Client: What is the target, and where does the binder sit on it?

Consultant: It is amicyanin from Rhodanobacter, and the binder is a 90-residue minibinder that lies against its loops. All structures and effects discussed here come from computer prediction, and no experiment confirms them.

Client: The target sequence is: MKKTMTLPNIRRYGMSCMTACLWLLSATFSVQASTPTQGVDISKMAFRPGDMTVKPGTKVTWTNRDQIPHTVTSKDKGGVLTSQGLDTGDSYSYTFTQPGDYVYFCTVHPFMIGVVHVRK

The starting binder is: DVEKVFDEFGDFVKKELKKKYPDVKFKEIRDSIETKKGKLLHSINISVYDENGEEKFIAPMNVFADLSDKEKKKILKELKEEVLEFLKKQ

Predicted starting complex, target first:
């Protein structure tokens, strides 16, 4: 019997598990942000949307809606996304000027992965 | 003592998962973040992989540094119960 990587949720103040990682591999949708939601919500241990496409010059803002802290951190060493720990309600923004694919994650929750595709 | 509860949680998860899925492999990552307001969060994440290298489960535990030992142990107990309940449904 095979199971996805869903584990129990946290309950309160700085405790517990959040689960959201199902199957990272094949279920990725290209979420075309409506014109232009430059926002990403961090909620339920996930980046929402987790996959977005923007044009060069777009400012993207991440807002933490979870009860525990998260980061927005580039997967690549020396990458451009380098947020501090974001408390509930904190935001982090970055303006993407160069085309490319920008994969990022939360450092304390490495299963929380997102990508911003920057395309002309 | 965050390290002690993380050791116990990790050992518990590995033991229980191995009973049900003998062929799984584990990867454990511990990390911490500090926020602007000075809150320090410690985490452990136990990733569980099948024989093909596919990640099947992740068991996270999160603890703020300022919790008492009693609060940390309570979280540990609750998470152990959640793991058992999760496995029962599999």
């Amino acid at each position: 019997m095979k199971k996805t990587m869903t584990l129990p949720n946290i309950r309160r103040y700085g405790m517990s598990c959040m689960t959201a990682c199902l199957w990272l591999l094949s279920a990725t949708f290209s979420v075309q942000a409506s014109t232009p939601t430059q926002g990403v919500d961090i909620s339920k241990m996930a980046f929402r949307p987790g996959d977005m496409t923007v044009k060069p010059g777009t400012k993207v803002t991440w807002t933490n809606r979870d009860q525990i802290p998260h980061t927005v951190t580039s997967k690549d060493k020396g990458g451009v996304l380098t947020s501090q720990g974001l408390d509930t309600g904190d935001s982090y923004s970055y303006t993407f000027t160069q085309p490319g694919d920008y994969v990022y994650f939360c450092t304390v929750h490495p299963f929380m992965i997102g990508v911003v595709h920057v395309r002309k | 003592d965050v390290e002690k509860v993380f050791d116990e949680f990790g050992d518990f998860v590995k033991k229980e998962l191995k009973k049900k899925y003998p062929d799984v492999k584990f990867k454990e990552i511990r990390d911490s973040i500090e926020t602007k307001k000075g809150k320090l969060l410690h985490s452990i994440n136990i990733s569980v992989y099948d024989e093909n290298g596919e990640e099947k489960f992740i068991a996270p535990m999160n603890v703020f540094a300022d919790l008492s030992d009693k609060e940390k142990k309570k979280i540990l107990k609750e998470l152990k119960e959640e793991v058992l309940e999760f496995l029962k449904k599999q």

Which residues make up the site?

Consultant: The target offers Met45, a stretch with Ile68, Pro69 and Thr71, another from Gln84 to Asp87, and a loop from Thr107 to Phe111. Much of this surface is nonpolar, but Asp87, His109 and exposed backbone provide polar partners. The binder meets it mainly with three strands.

Client: What happens with tyrosine in place of Asn62 in the binder?

Consultant: That is predicted to destabilize the complex. Asn62, on the third strand, hydrogen bonds to the target's His109. Tyrosine rests against the target's Met45, Ile68 and His109, but the bond disappears and the binder shifts. The added packing apparently cannot replace it, so the starting design remains the current lead.

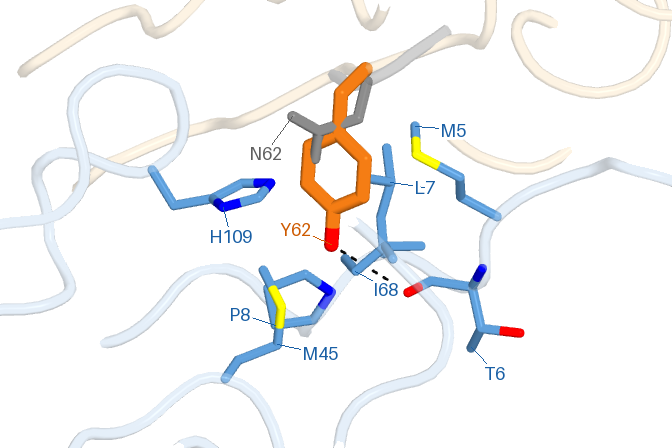
Tyrosine in place of Asn62 near the target's Met45, Ile68 and His109, with the old binder overlaid on the new pose, the old side chain gray, the new one orange and target residues blue. Throughout, dashed lines are the polar contacts of just the one model drawn; the description keeps to bonds found in a majority of the models.

Client: And phenylalanine in place of Ile75?

Consultant: Predicted binding is about the same. Ile75, on the binder's second helix, has no consistent contact with the target, and the larger ring only grazes the target's Arg11. The mutation is not kept.

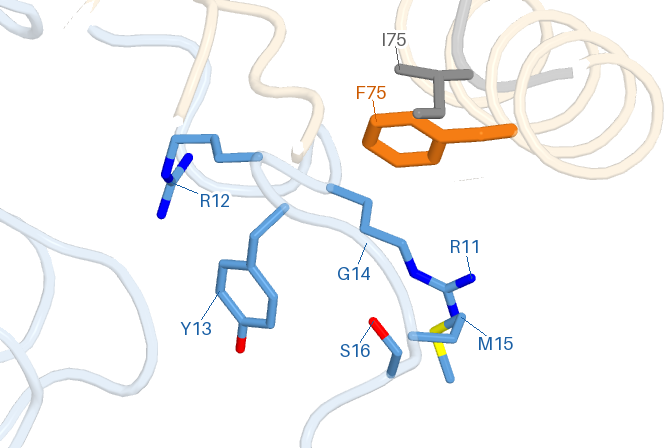
Phenylalanine in place of Ile75, with the target's Arg11 to Ser16.

Client: What about isoleucine in place of Asp31?

Consultant: It brings a large predicted loss and is dropped. Asp31, on the binder's first strand, lies against the target's Val108. A nonpolar side chain might seem a natural partner for valine, yet with isoleucine the binder has no reliable placement, leaving no new contacts to interpret.

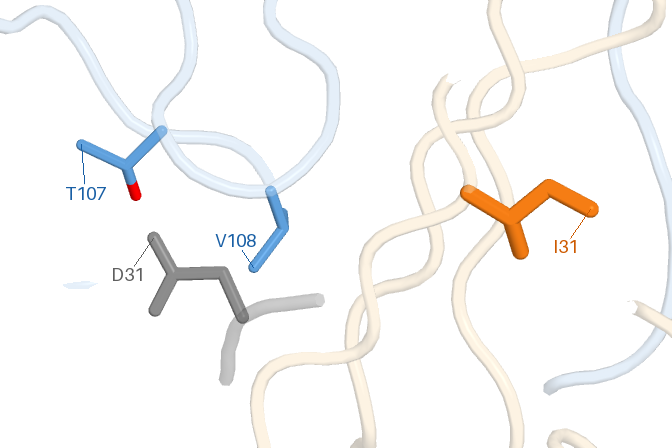
Isoleucine in place of Asp31, overlaid on the earlier pose, beside the target's Thr107 and Val108.

Client: How does lysine in place of Leu79 fare?

Consultant: It leaves predicted stability essentially unchanged. Neither side chain at this second-helix position holds a contact with the target. The binder moves and its Lys37 meets the target's Asp87, without evident benefit, so Leu79 stays.

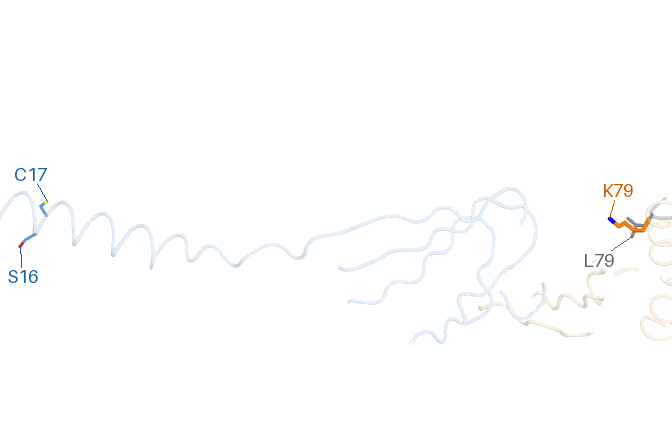
Lysine in place of Leu79, with the target's Ser16 and Cys17.

Client: Suppose the binder has aspartate in place of Asn62.

Consultant: That design is predicted to bind more tightly and becomes the current lead. Aspartate preserves the hydrogen bond to the target's His109 and, in a shifted pose, also packs against that histidine and the target's Ile68. It is about the size of asparagine, and its charged carboxylate may be a better acceptor for a histidine ring's hydrogen.

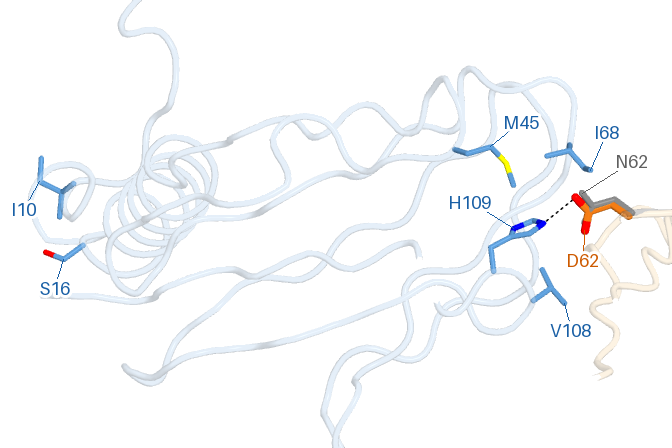
Aspartate in place of Asn62, with the target's Met45, Ile68, Val108 and His109.

Client: On that lead, what does lysine in place of Asp11 do?

Consultant: There is no appreciable predicted change, and it is not adopted. This position on the binder's first helix has no lasting target contact with either charge. As the pose shifts, the binder's Phe86 picks up the target's Leu7, while its Lys39 loses a salt bridge to the target's Asp87.

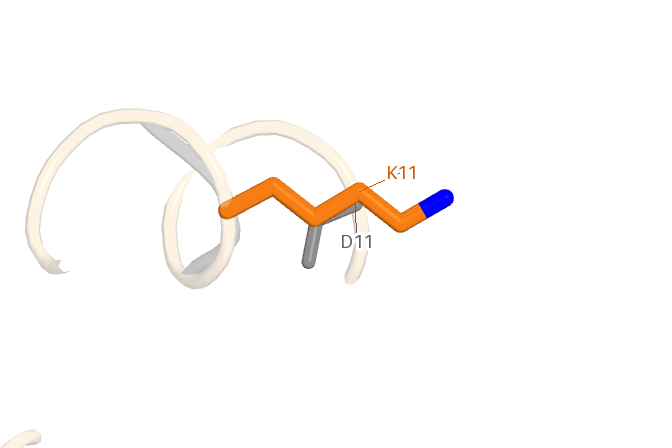
Lysine in place of Asp11, with the old binder overlaid on the new pose and no target residue near enough to show.

Client: And leucine in place of Asp31?

Consultant: It is expected to be a much weaker binder, so the aspartate stays. Where Asp31 touches the target's Val108, leucine yields no dependable complex. Leucine branches farther from the backbone than isoleucine, so the trouble may be their shared nonpolar character or the missing carboxylate.

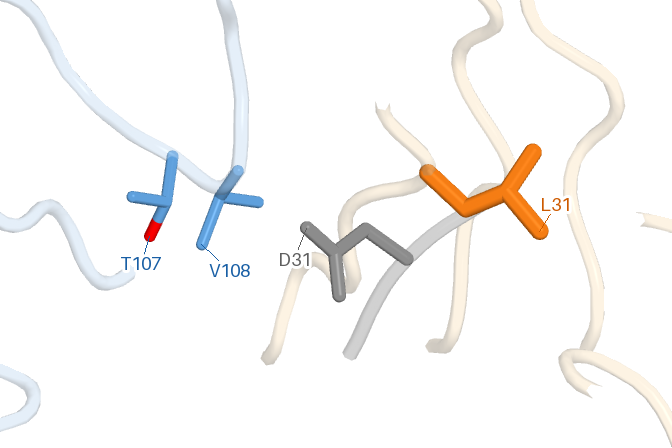
Leucine in place of Asp31, beside the target's Thr107 and Val108.

Client: What about arginine in place of Lys74?

Consultant: The prediction is level with the current lead, which stands. The pose moves, but the mutation trades one positive side chain for another on the binder's second helix, and neither steadily engages the target.

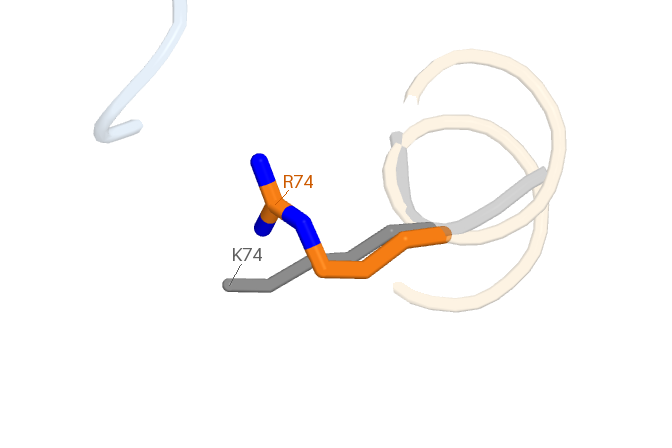
Arginine in place of Lys74, with the old binder overlaid on the new pose and no target residue within drawing range.

Client: How about leucine in place of Ile33?

Consultant: Predicted binding hardly differs, and the mutation is left out. Both isomers reach from the first strand to the target's Pro69, His70, Thr71 and Val108. The binder loses Lys39's salt bridge, Leu41's contact with the target's Ile68 and Ser43's hydrogen bond to the target's Val108 backbone, which suggests these are not indispensable.

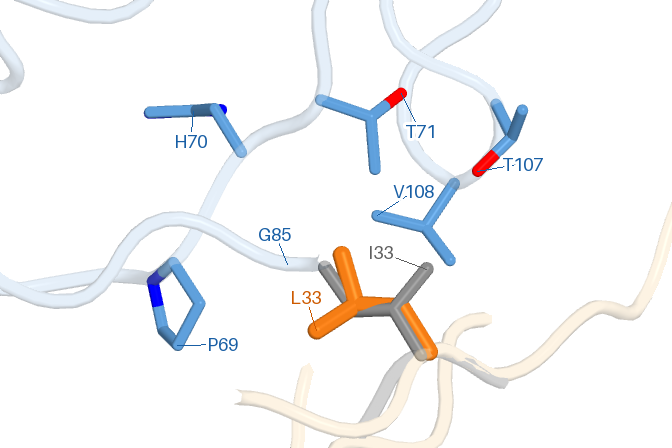
Leucine in place of Ile33, with the target's Pro69, His70, Thr71 and Val108.

Client: And alanine in place of Ile33?

Consultant: This is predicted to stabilize the complex, making it the current lead, with Asp62 retained. Of isoleucine's contacts, alanine keeps only the target's Val108. The binder settles differently: its Leu41 reaches Val108, its Asp31 moves from Val108 to the target's Thr107, and its Thr35 gives up a hydrogen bond to the target's Asp87. Since the equally bulky leucine makes no difference, a small side chain may let the strands seat better, even though it touches less itself.

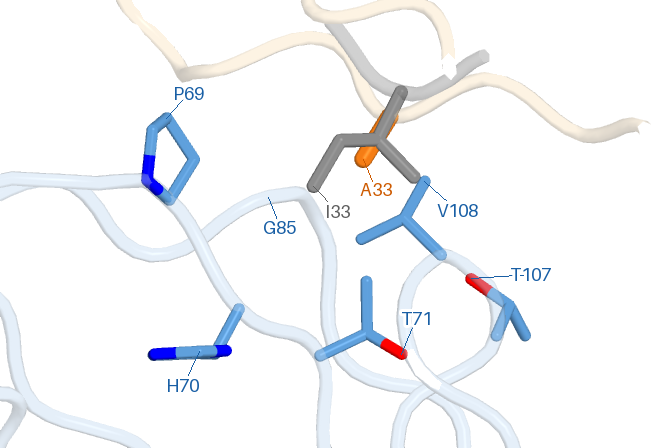
Alanine in place of Ile33, with the target's Pro69, His70, Thr71, Thr107 and Val108.

Client: With Ala33 present, what does leucine in place of Asp31 give?

Consultant: A large predicted loss, so it is set aside. Asp31 now lies against the target's Thr107, but replacing it still leaves the binder without a trustworthy pose. Making room at binder position 33 does not rescue leucine.

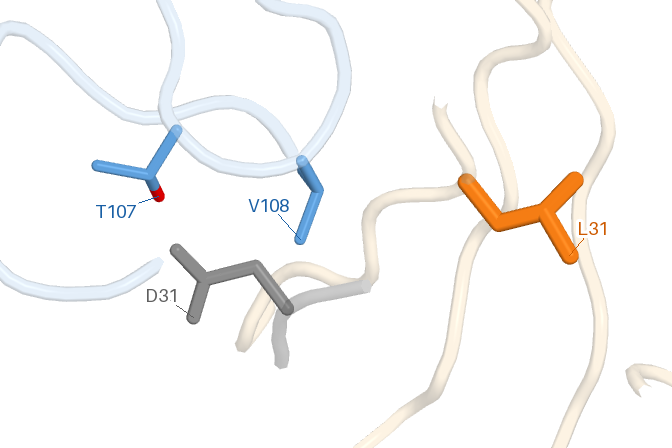
Leucine in place of Asp31 in the Ala33 design, overlaid on the earlier pose, beside the target's Thr107 and Val108.

Client: What about tyrosine in place of Asp31?

Consultant: It is predicted to bind far more weakly and is also discarded. No convincing arrangement replaces the one with Asp31 against the target's Thr107. Isoleucine, leucine and tyrosine are all larger and uncharged, so size, charge or both may matter. Aspartate's modest contact does not itself explain such sensitivity.

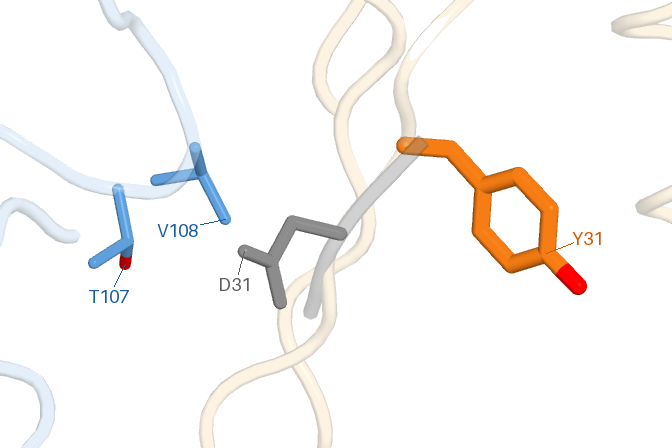
Tyrosine in place of Asp31, overlaid on the earlier pose, beside the target's Thr107 and Val108.

Client: How does proline in place of Glu3 turn out?

Consultant: It is neutral in the prediction and is not carried forward. Proline is often tolerated at the start of a helix, as here in the binder's first, and neither residue maintains contact with the target.

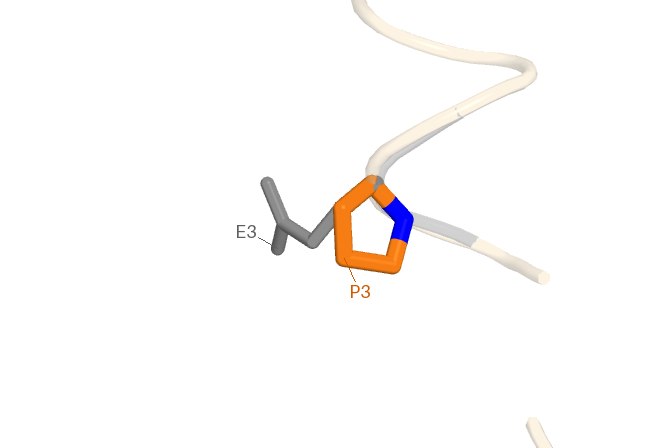
Proline in place of Glu3, with the old binder overlaid on the new pose and no target residue close enough to appear.

Client: And histidine in place of Ile58?

Consultant: Expected binding is much the same, so Ile58 stays. Both side chains pack from the binder's third strand against the target's Phe111. That aromatic ring seems to accept either an aliphatic neighbor or a more polar ring.

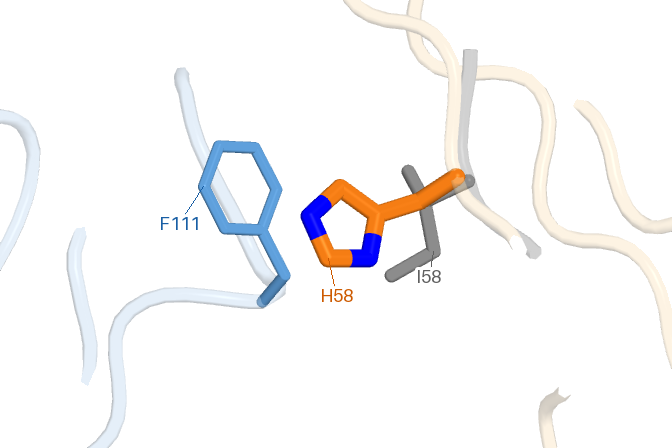
Histidine in place of Ile58, with the target's Phe111.

Client: What does tyrosine in place of Ser32 do?

Consultant: It gives no real predicted gain or loss, and the current lead holds. Serine only brushes the target's Thr107 and Val108, as does tyrosine, while the binder's Leu41 loses Val108. Side chains alternate faces along a strand, so this one probably points away from the surface that its neighbors meet.

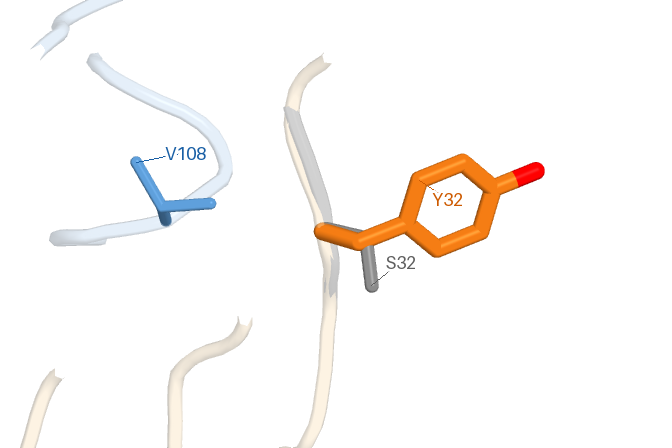
Tyrosine in place of Ser32, with the target's Val108.

Client: What about leucine in place of Asp62?

Consultant: That is predicted to destabilize the complex severely, and Asp62 is kept. Aspartate packs against the target's Ile68 and His109 and hydrogen bonds to the latter. Leucine has a similar outline but cannot make that bond, a plausible reason why no reliable pose emerges.

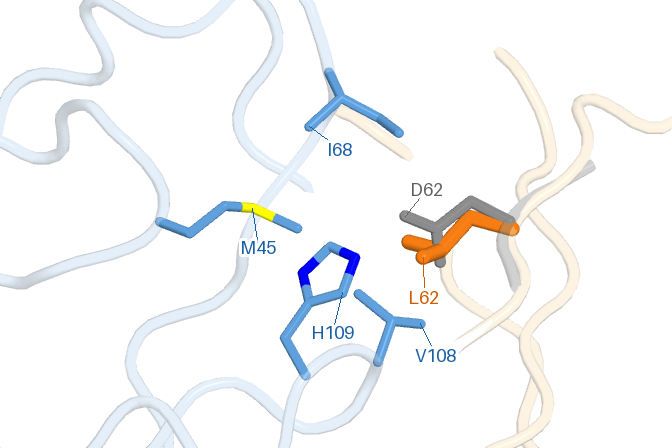
Leucine in place of Asp62, overlaid on the earlier pose, with the target's Met45, Ile68, Val108 and His109.

Client: And aspartate in place of Glu34?

Consultant: It is expected to be a weaker binder and is not taken up. This first-strand residue hydrogen bonds to the target's Gly85 backbone to backbone, and the bond survives. Around the target's Asp87, the binder's Lys39 loses its packing and salt bridge, while its Thr35 gains a hydrogen bond and its Lys37 a contact. The bridge disappears harmlessly in other designs, so it cannot be the whole explanation. Aspartate's poorer fit to strand geometry may contribute.

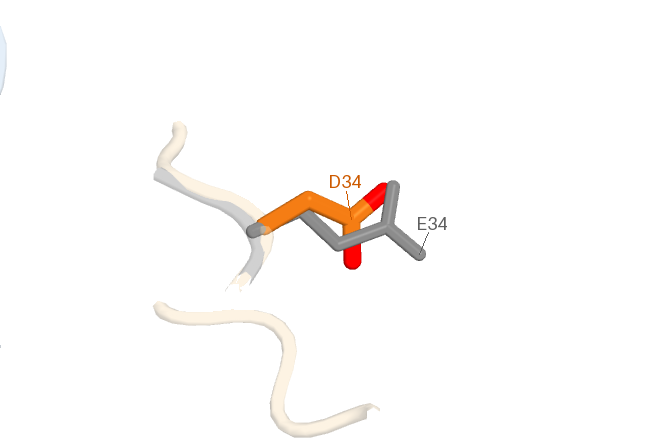
Aspartate in place of Glu34, with the old binder overlaid on the new pose and no target residue drawn.

Client: How about histidine in place of Lys39?

Consultant: Predicted affinity is about equal, so Lys39 remains. On the binder's second strand, histidine still packs against the target's Asp87 but exchanges the salt bridge for a hydrogen bond, and the binder's Thr35 bonds to Asp87 too. Hydrogen bonding seems to serve about as well as charge pairing here.

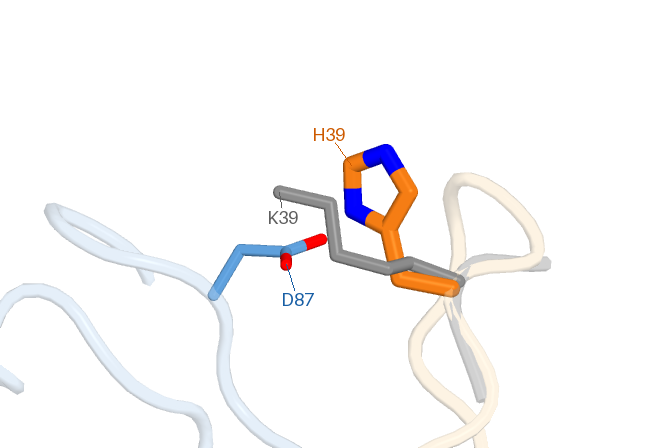
Histidine in place of Lys39, with the old binder overlaid on the new pose, beside the target's Asp87.

Client: And isoleucine in place of Asp62?

Consultant: The predicted loss is large, and the mutation is dropped. Aspartate's hold on the target's Ile68 and His109 gives way to no credible pose. Like leucine, isoleucine has no polar group, and tyrosine also misses the bond to His109, so this spot appears to need a short hydrogen-bonding side chain.

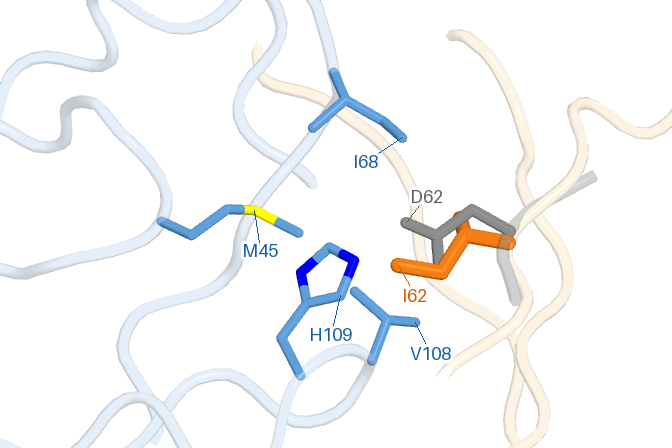
Isoleucine in place of Asp62, overlaid on the earlier pose, with the target's Met45, Ile68, Val108 and His109.

Client: Which design comes out best overall?

Consultant: The one with aspartate in place of Asn62 and alanine in place of Ile33. It is predicted to bind far more tightly than the starting design, with a confidently modelled interface.

Its sequence is: DVEKVFDEFGDFVKKELKKKYPDVKFKEIRDSAETKKGKLLHSINISVYDENGEEKFIAPMDVFADLSDKEKKKILKELKEEVLEFLKKQ

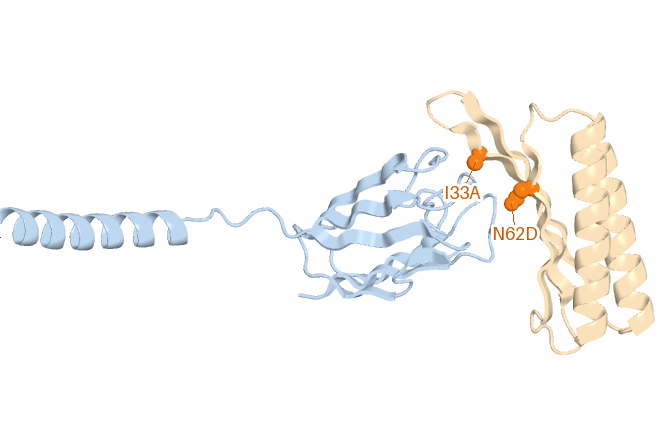
The whole final complex, with the target pale blue, the binder pale orange and the changed side chains, Ala33 and Asp62, as orange spheres.

Client: So what does this target want from a binder?

Consultant: The predictions favor a short polar side chain at binder position 62, with aspartate the best of those tried, facing the target's His109 and Ile68. They also favor aspartate at 31 beside the target's Thr107, and a small residue at 33 against its Val108.

Around these, the binder's Leu41 covers the target's Ile68, Pro69 and Val108, its Phe64 meets Pro69, and its Ser43 and Asn45 hydrogen bond to the Val108 backbone, though none of these is tested by mutation. The target's Phe111 accepts isoleucine or histidine at binder position 58, and its Asp87 accepts lysine or histidine at 39.

The predictions argue against larger, uncharged residues at binder positions 31 and 62, and against shortening its Glu34, which pairs with the target's Gly85 backbone, to aspartate. The helix mutations tried offer nothing. Although much of the site is nonpolar, the predicted gains come from a well-placed polar group and from removing bulk.